Biochemist: Which surface does this minibinder cover on its target, a DNA topoisomerase type IA zinc finger domain-containing protein from Bacilli?

The target sequence is: MIGTCPKCQHHIVDKGEFLGCDNYPECKFTLPKKWSGKTIPKKNIQELLEKGTTSEIKGFKSKKGKNFNAKLKIVENRVTFDFDK

The starting binder is: QQQQQQEREEAEEEFQEYNRFYEEGKDFIERQVDKFARKNKNKKAAEEIFYSAMSFFFKQLNQWDFDDDEEWFEEILKKIQKKIKALEKQQQQQ

This is the structural model for those sequences.
């Protein structure tokens, strides 16, 4: 069990290539394990599921090879970068 | 400061495009699997098809090139549809 599903409050579980809700098919929430080529640490995934945002995560890399740091946040059940301090 | 802000804007654009493809592909898979589930009334088979199709889809997304576009994504959707059709036939034989 990874954490609580933000959509239905059931459990998010590891499905190998991605994270999914154990309340499927009633809840079809999924979450990629990688973003911009970086596997997101479990601690940050747990922060995201619990609080809707993470602390700053270092070491993201764009497809053009630029390094950057960012927080993640959930907006409308979708993950996005959060560059606000 | 200026260069760091420009890099952030570029990363956001990449992330928004990734999320768009993710959302559209997931919605496509969900519609196909839901249709199968209603027609066959077999939720376990539908769940297996969903996870297999999503795993295939994420493998394609992890290989996304910034220059790939709508044409690349349409080809991925065709491959996903073909995979789902094959999985559906396999389930009906069992």
């Amino acid at each position: 069990m990874i954490g609580t599903c933000p959509k239905c409050q059931h459990h998010i579980v590891d499905k190998g290539e991605f994270l999914g809700c154990d309340n499927y098919p009633e809840c079809k929430f999924t979450l990629p394990k990688k973003w911009s080529g970086k596997t997101i640490p479990k601690k940050n995934i747990q922060e995201l599921l619990e609080k809707g945002t993470t602390s700053e995560i270092k070491g993201f890399k764009s497809k053009k090879g630029k390094n950057f740091n960012a927080k993640l946040k959930i907006v409308e059940n979708r993950v996005t970068f959060d560059f606000d301090k | 400061q200026q260069q760091q802000q420009q890099e952030r804007e570029e990363a956001e654009e990449e992330f928004q495009e990734y999320n768009r493809f993710y959302e559209e592909g997931k919605d496509f898979i969900e519609r196909q699997v839901d249709k199968f589930a209603r027609k066959n009334k077999n939720k376990k088979a539908a769940e297996e098809i969903f996870y297999s199709a999503m795993s295939f889809f994420f493998k394609q997304l992890n290989q996304w090139d910034f220059d790939d576009d709508e044409e690349w994504f349409e080809e991925i959707l065709k491959k996903i549809q073909k995979k789902i059709k094959a999985l559906e036939k396999q389930q009906q034989q069992q």

Structural biologist: It covers a stretch of strands and loops. Binder helix 1 lies along the target's aromatic W35, F68, F81 and F83 and continues past R78 and K28. Helix 2 faces the target's K15, E17, F18 and Y24. All the structures and binding outcomes we discuss are computed by prediction, with nothing measured.

Biochemist: We compare each variant with the parent sequence, the best one up to that point. What does V33S in helix 1 do?

Structural biologist: It is expected to leave affinity about the same. Valine only grazes the target's Y24, as does serine, so little seems to depend on a hydrophobic side chain here. The parent keeps valine.

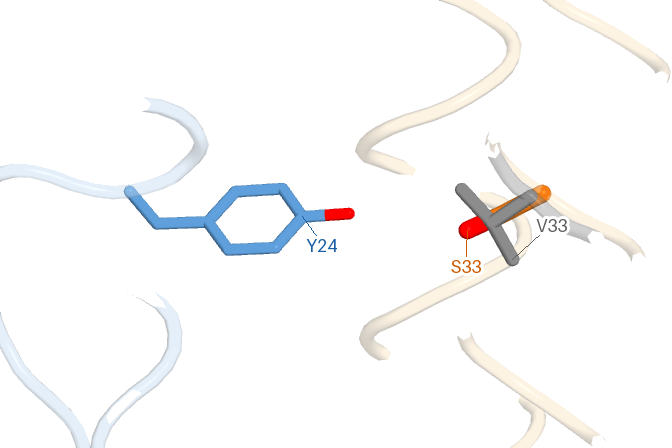
Binder V33S beside target Y24, with the old side chain gray, the new one orange and target residues blue. Each close-up shows one of several predicted models, with close polar atoms joined by dashes; the text goes by what most predictions agree on, which may be fewer bonds.

Biochemist: And N19L+Y22R, in the same helix?

Structural biologist: That pair is predicted to destabilize the complex and is dropped. Binder N19 hydrogen-bonds to the backbone of target V79, which leucine's side chain cannot do. Arginine keeps Y22's contact with target P32 but loses its hydrogen bonds to T30, and binder Y18 leaves target W35. Either mutation could be responsible.

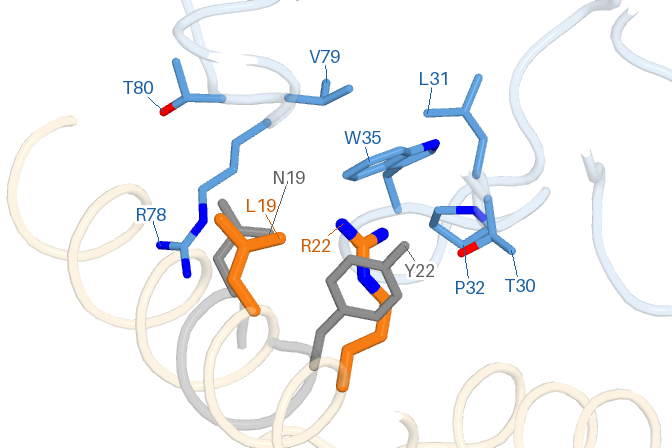
Binder N19L+Y22R with target T30, P32, W35 and V79.

Biochemist: What happens with Y51D in helix 2?

Structural biologist: It is expected to enhance affinity, so it enters the parent sequence. Tyrosine rests against target K15 and F18. Aspartate gives up F18 but forms a salt bridge with K15. Binder E47 now pairs with that lysine too, while binder K43 pairs with target E26 and binder M54 reaches target T30. I infer that complementary charge suits this spot better than a bulky ring.

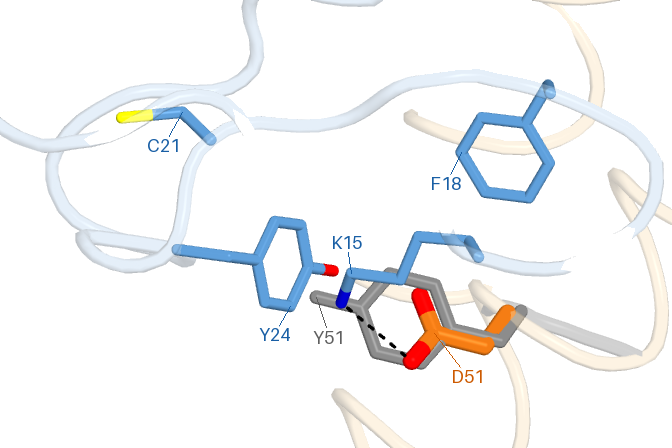
Binder Y51D with target K15, F18 and Y24.

Biochemist: How does R8L+K59Y, one mutation in each helix, compare?

Structural biologist: Predicted affinity hardly moves, and neither is kept. Leucine settles against target F83, which arginine only brushes, but tyrosine loses K59's contact with target E17. Binder W64 and D69 also let go of target K63. Gains and losses may cancel.

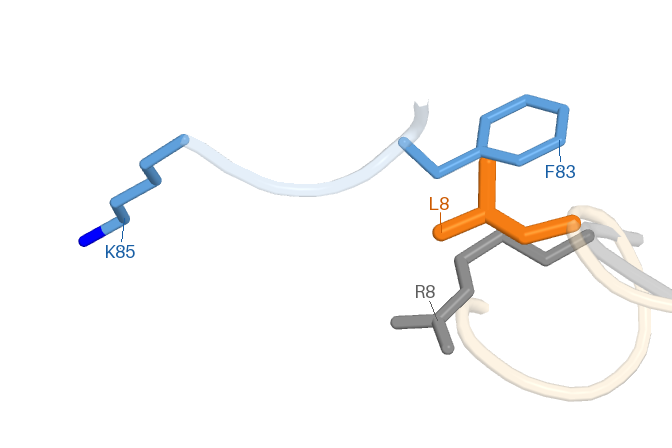
Binder R8L with target F83 and K85.

Biochemist: What about shortening an acid in helix 1 with E7D?

Structural biologist: The complex is predicted to be about as stable as before, so glutamate stays. It forms a salt bridge with target K66, which the shorter aspartate scarcely reaches. That pairing apparently contributes little, as is common for salt bridges exposed to water.

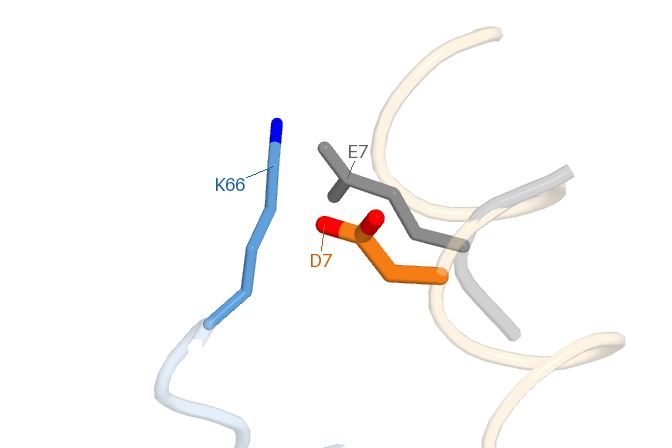
Binder E7D beside target K66.

Biochemist: And K26I in helix 1 with W64L in a loop?

Structural biologist: K26I+W64L is predicted to stabilize the complex, and both are carried forward. Binder K26 hydrogen-bonds to target T30 and the K28 backbone, whereas isoleucine lies against target R78. Binder Y22 also meets R78, giving up its T30 hydrogen bonds, and binder Y18 moves its hydrogen bond from the backbone of target K34 to that of S36. Leucine 64 loses the tryptophan's contact with target K63. Removing a positive charge near K28 and R78 could help, but neither mutation is seen alone.

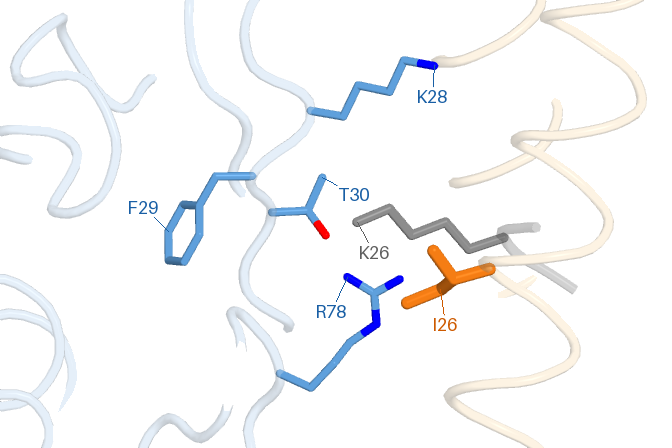
Binder K26I with target K28, T30 and R78.

Biochemist: Where does N19S+E23S in helix 1 take us?

Structural biologist: It is expected to enhance affinity, and it becomes the parent sequence. By now binder N19 has no consistent partner. Serine fits against target W35 and T80, hydrogen-bonding to T80 and the F81 backbone. S23 keeps the glutamate's contact with target R78. Elsewhere, binder F15 gains target F60 and K61, and binder E10 pairs with target K64. Smaller side chains may let the helix sit closer, though the credit belongs to the pair.

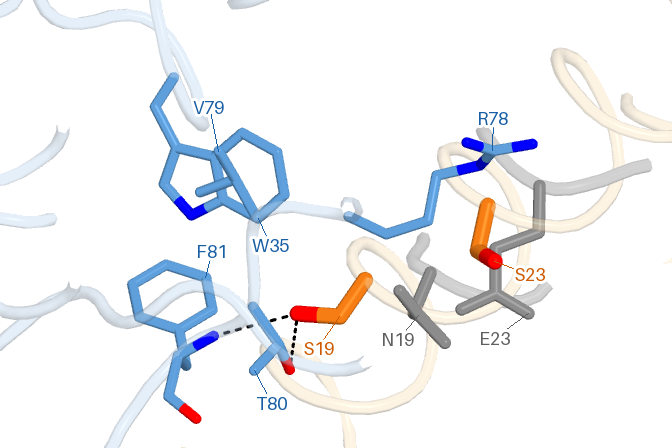
Binder N19S+E23S with target W35, R78, T80 and F81.

Biochemist: Does F66Y, in the binder's loop, change anything?

Structural biologist: No real shift in affinity is expected, and phenylalanine remains. Neither ring makes lasting contact with the target in this setting, so the added hydroxyl has no evident partner there.

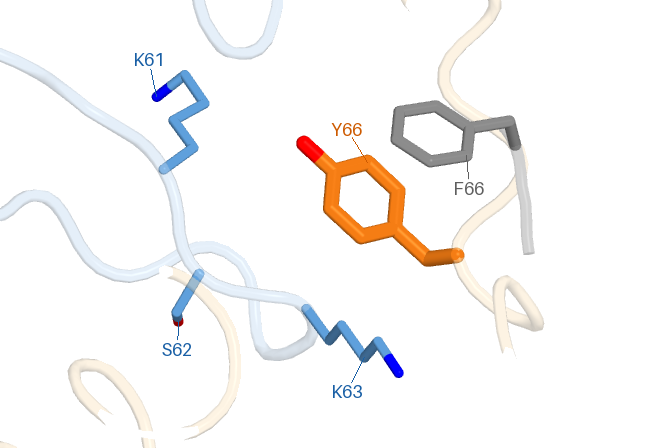
Binder F66Y near target K61, S62 and K63, with the old binder laid onto the new pose.

Biochemist: What about F15Q+V33S, both in helix 1?

Structural biologist: That variant is predicted to destabilize the complex severely and is set aside. Binder F15 nestles among target F60, K61, S62, F68, F81 and F83. Glutamine retains the last three and hydrogen-bonds to target S36, but loses the others. Binder S19 also loses its bond to the target's F81 backbone. S33 stays at the fringe, near target Y24 and K28, so I suspect mainly the missing ring.

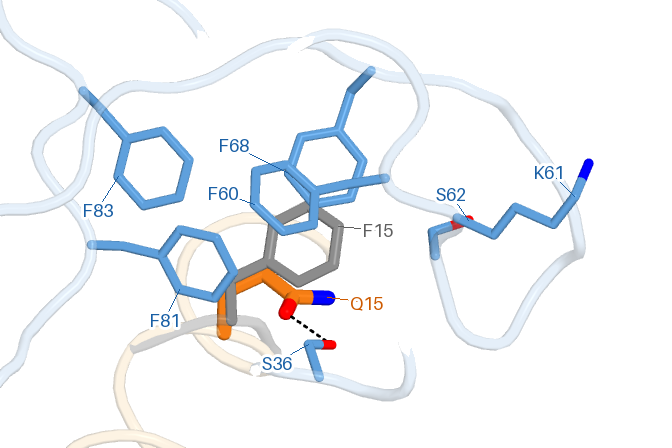
Binder F15Q with target S36, F60, F68, F81 and F83.

Biochemist: And F15Q alone?

Structural biologist: It is expected to reduce affinity, though less than the pair, so F15 stays. Glutamine again trades target F60, K61 and S62 for a hydrogen bond to S36, while binder R8 and Q16 lose target F68 and F83, respectively. A polar amide seems a poor substitute in this aromatic pocket. The contacts don't clearly explain why adding V33S, neutral earlier, costs more.

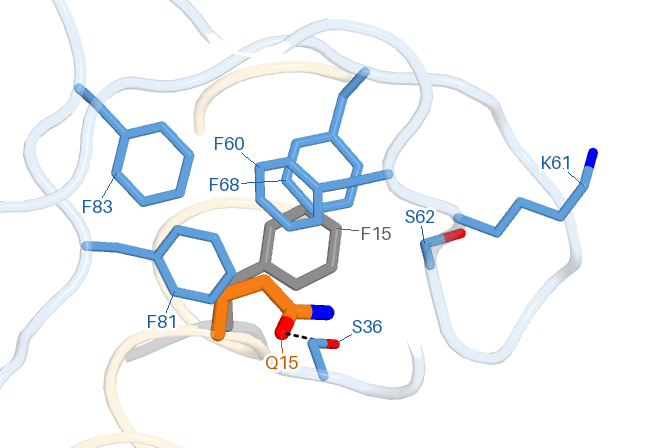
Binder F15Q alone, with target S36, F60, F68, F81 and F83.

Biochemist: What does I26P do in helix 1?

Structural biologist: The prediction is that it destabilizes the complex, so isoleucine is retained. Proline still touches target R78 and even adds a backbone hydrogen bond to it. Farther along, however, binder F15 loses target K61 and F83 while gaining S36. Proline lacks the amide hydrogen that a helix relies on, so it may distort the helix and unsettle that distant ring.

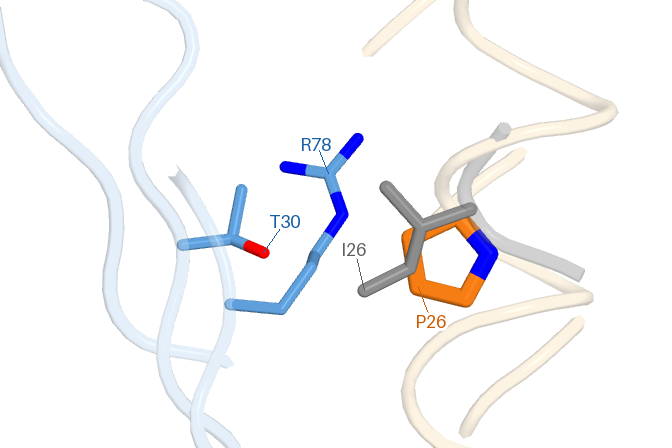
Binder I26P with target T30 and R78.

Biochemist: How about N62E in helix 2?

Structural biologist: Affinity is expected to stay roughly level, and the mutation isn't adopted. Asparagine already touches target K34. Glutamate adds a salt bridge to it but also sits close to the negative target E17, so attraction and repulsion may offset each other.

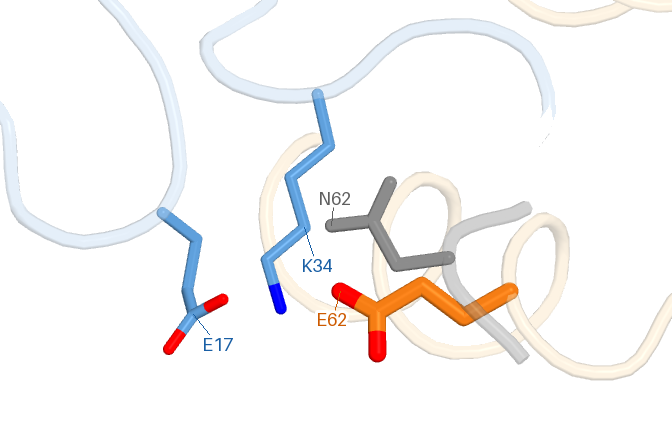
Binder N62E with target E17 and K34.

Biochemist: And A11Q+F15Y, a helical turn apart?

Structural biologist: Together they are expected to reduce affinity, and the parent is unchanged. Binder A11 tucks against target F68, whereas glutamine only skims target K66. Tyrosine keeps target S62, F68, F81 and F83 but loses F60 and K61. Binder R8, E12 and Q16 lose contacts with this aromatic patch as well. Extra bulk or polarity at either position could disturb a close fit.

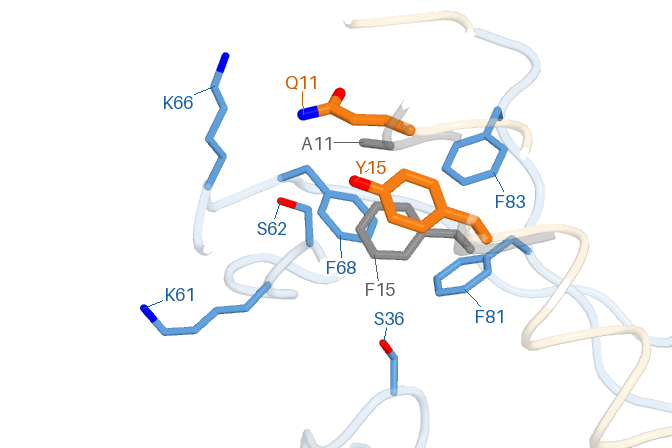
Binder A11Q+F15Y with target S62, K66, F68, F81 and F83.

Biochemist: What comes of Y18G+F58Y, across both helices?

Structural biologist: It is predicted to destabilize the complex sharply and goes no further. Binder Y18 lies against target W35 and S36 and hydrogen-bonds to the S36 backbone. Glycine does none of this and tends to weaken helices. Y58 keeps the phenylalanine's contacts with target F18 and P32, loses E17, and adds L31 and a hydrogen bond to T30. Removing Y18 looks the likelier cause, though no variant separates the two.

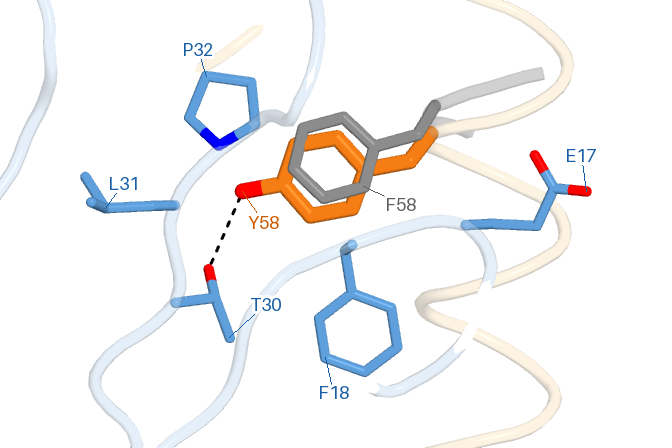
Binder F58Y with target E17, F18, T30, L31 and P32.

Biochemist: What about K43I in helix 2?

Structural biologist: Predicted stability is essentially unchanged, so lysine stays. Its salt bridge to target E26 gives way to isoleucine's contact with target P25. This edge of the interface seems to accept either kind of interaction.

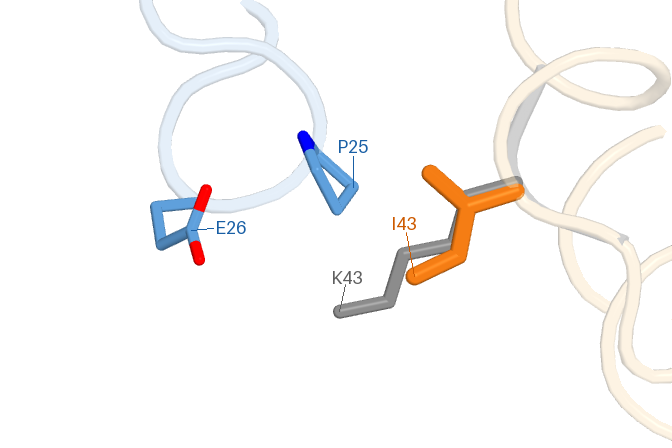
Binder K43I with target P25 and E26.

Biochemist: And Q16R+E47Q, one in each helix?

Structural biologist: It is expected to make little difference to affinity and isn't kept. Arginine touches target F83 just as Q16 does. Q47 stays against target Y24 but loses the salt bridge to target K15, perhaps tolerably because binder D51 still supplies a negative charge nearby.

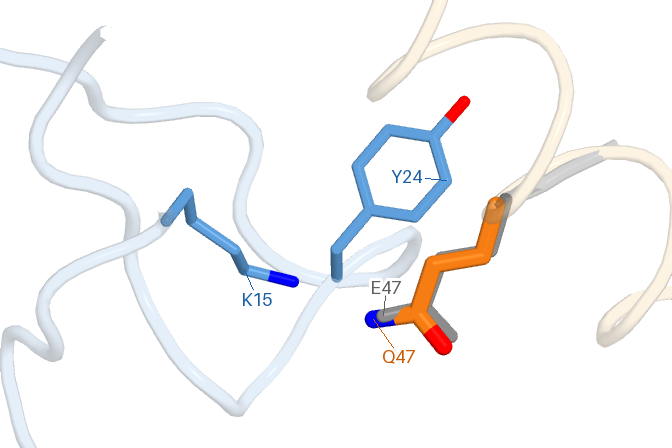
Binder E47Q with target K15 and Y24.

Biochemist: Which design is best overall?

Structural biologist: The one carrying Y51D, K26I+W64L and N19S+E23S. It is predicted to form a far more stable complex than the starting binder, with a confidently modelled interface.

Its sequence is: QQQQQQEREEAEEEFQEYSRFYSEGIDFIERQVDKFARKNKNKKAAEEIFDSAMSFFFKQLNQLDFDDDEEWFEEILKKIQKKIKALEKQQQQQ

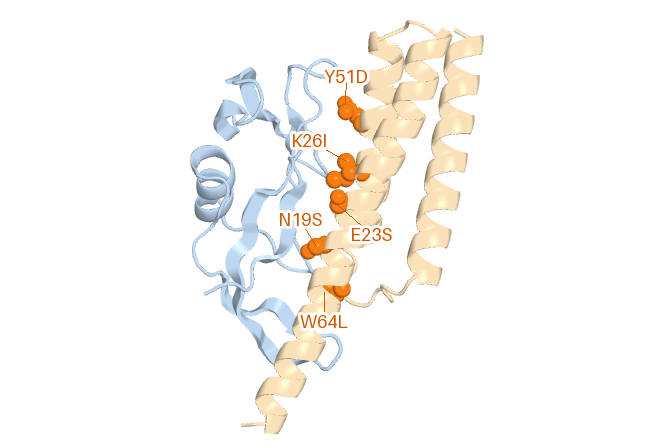
The final complex, with the target pale blue, the binder pale orange and side chains that differ from the start as orange spheres.

Biochemist: So what does this target want from a binder?

Structural biologist: On helix 1, the predictions favor phenylalanine at 15, filling the target's pocket of F60, F68, F81 and F83, with a small alanine at 11 beside it. They favor tyrosines at 18 and 22 around target W35, serines at 19 and 23, and isoleucine at 26 against target R78. Much of that evidence comes from paired mutations, so individual contributions remain uncertain.

On helix 2, they favor aspartate at 51 opposite target K15, while binder F50, M54 and F58 cover the patch formed by target F18, Y24, T30 and P32. Individual charges at binder positions 43, 47 and 62, and the salt bridge from 7, seem to matter little.

The predictions argue against glutamine at 15 and proline at 26, and against the pairs N19L+Y22R, A11Q+F15Y and Y18G+F58Y. Above all, they favor keeping helix 1 intact, with its rings seated against the target's aromatic surface.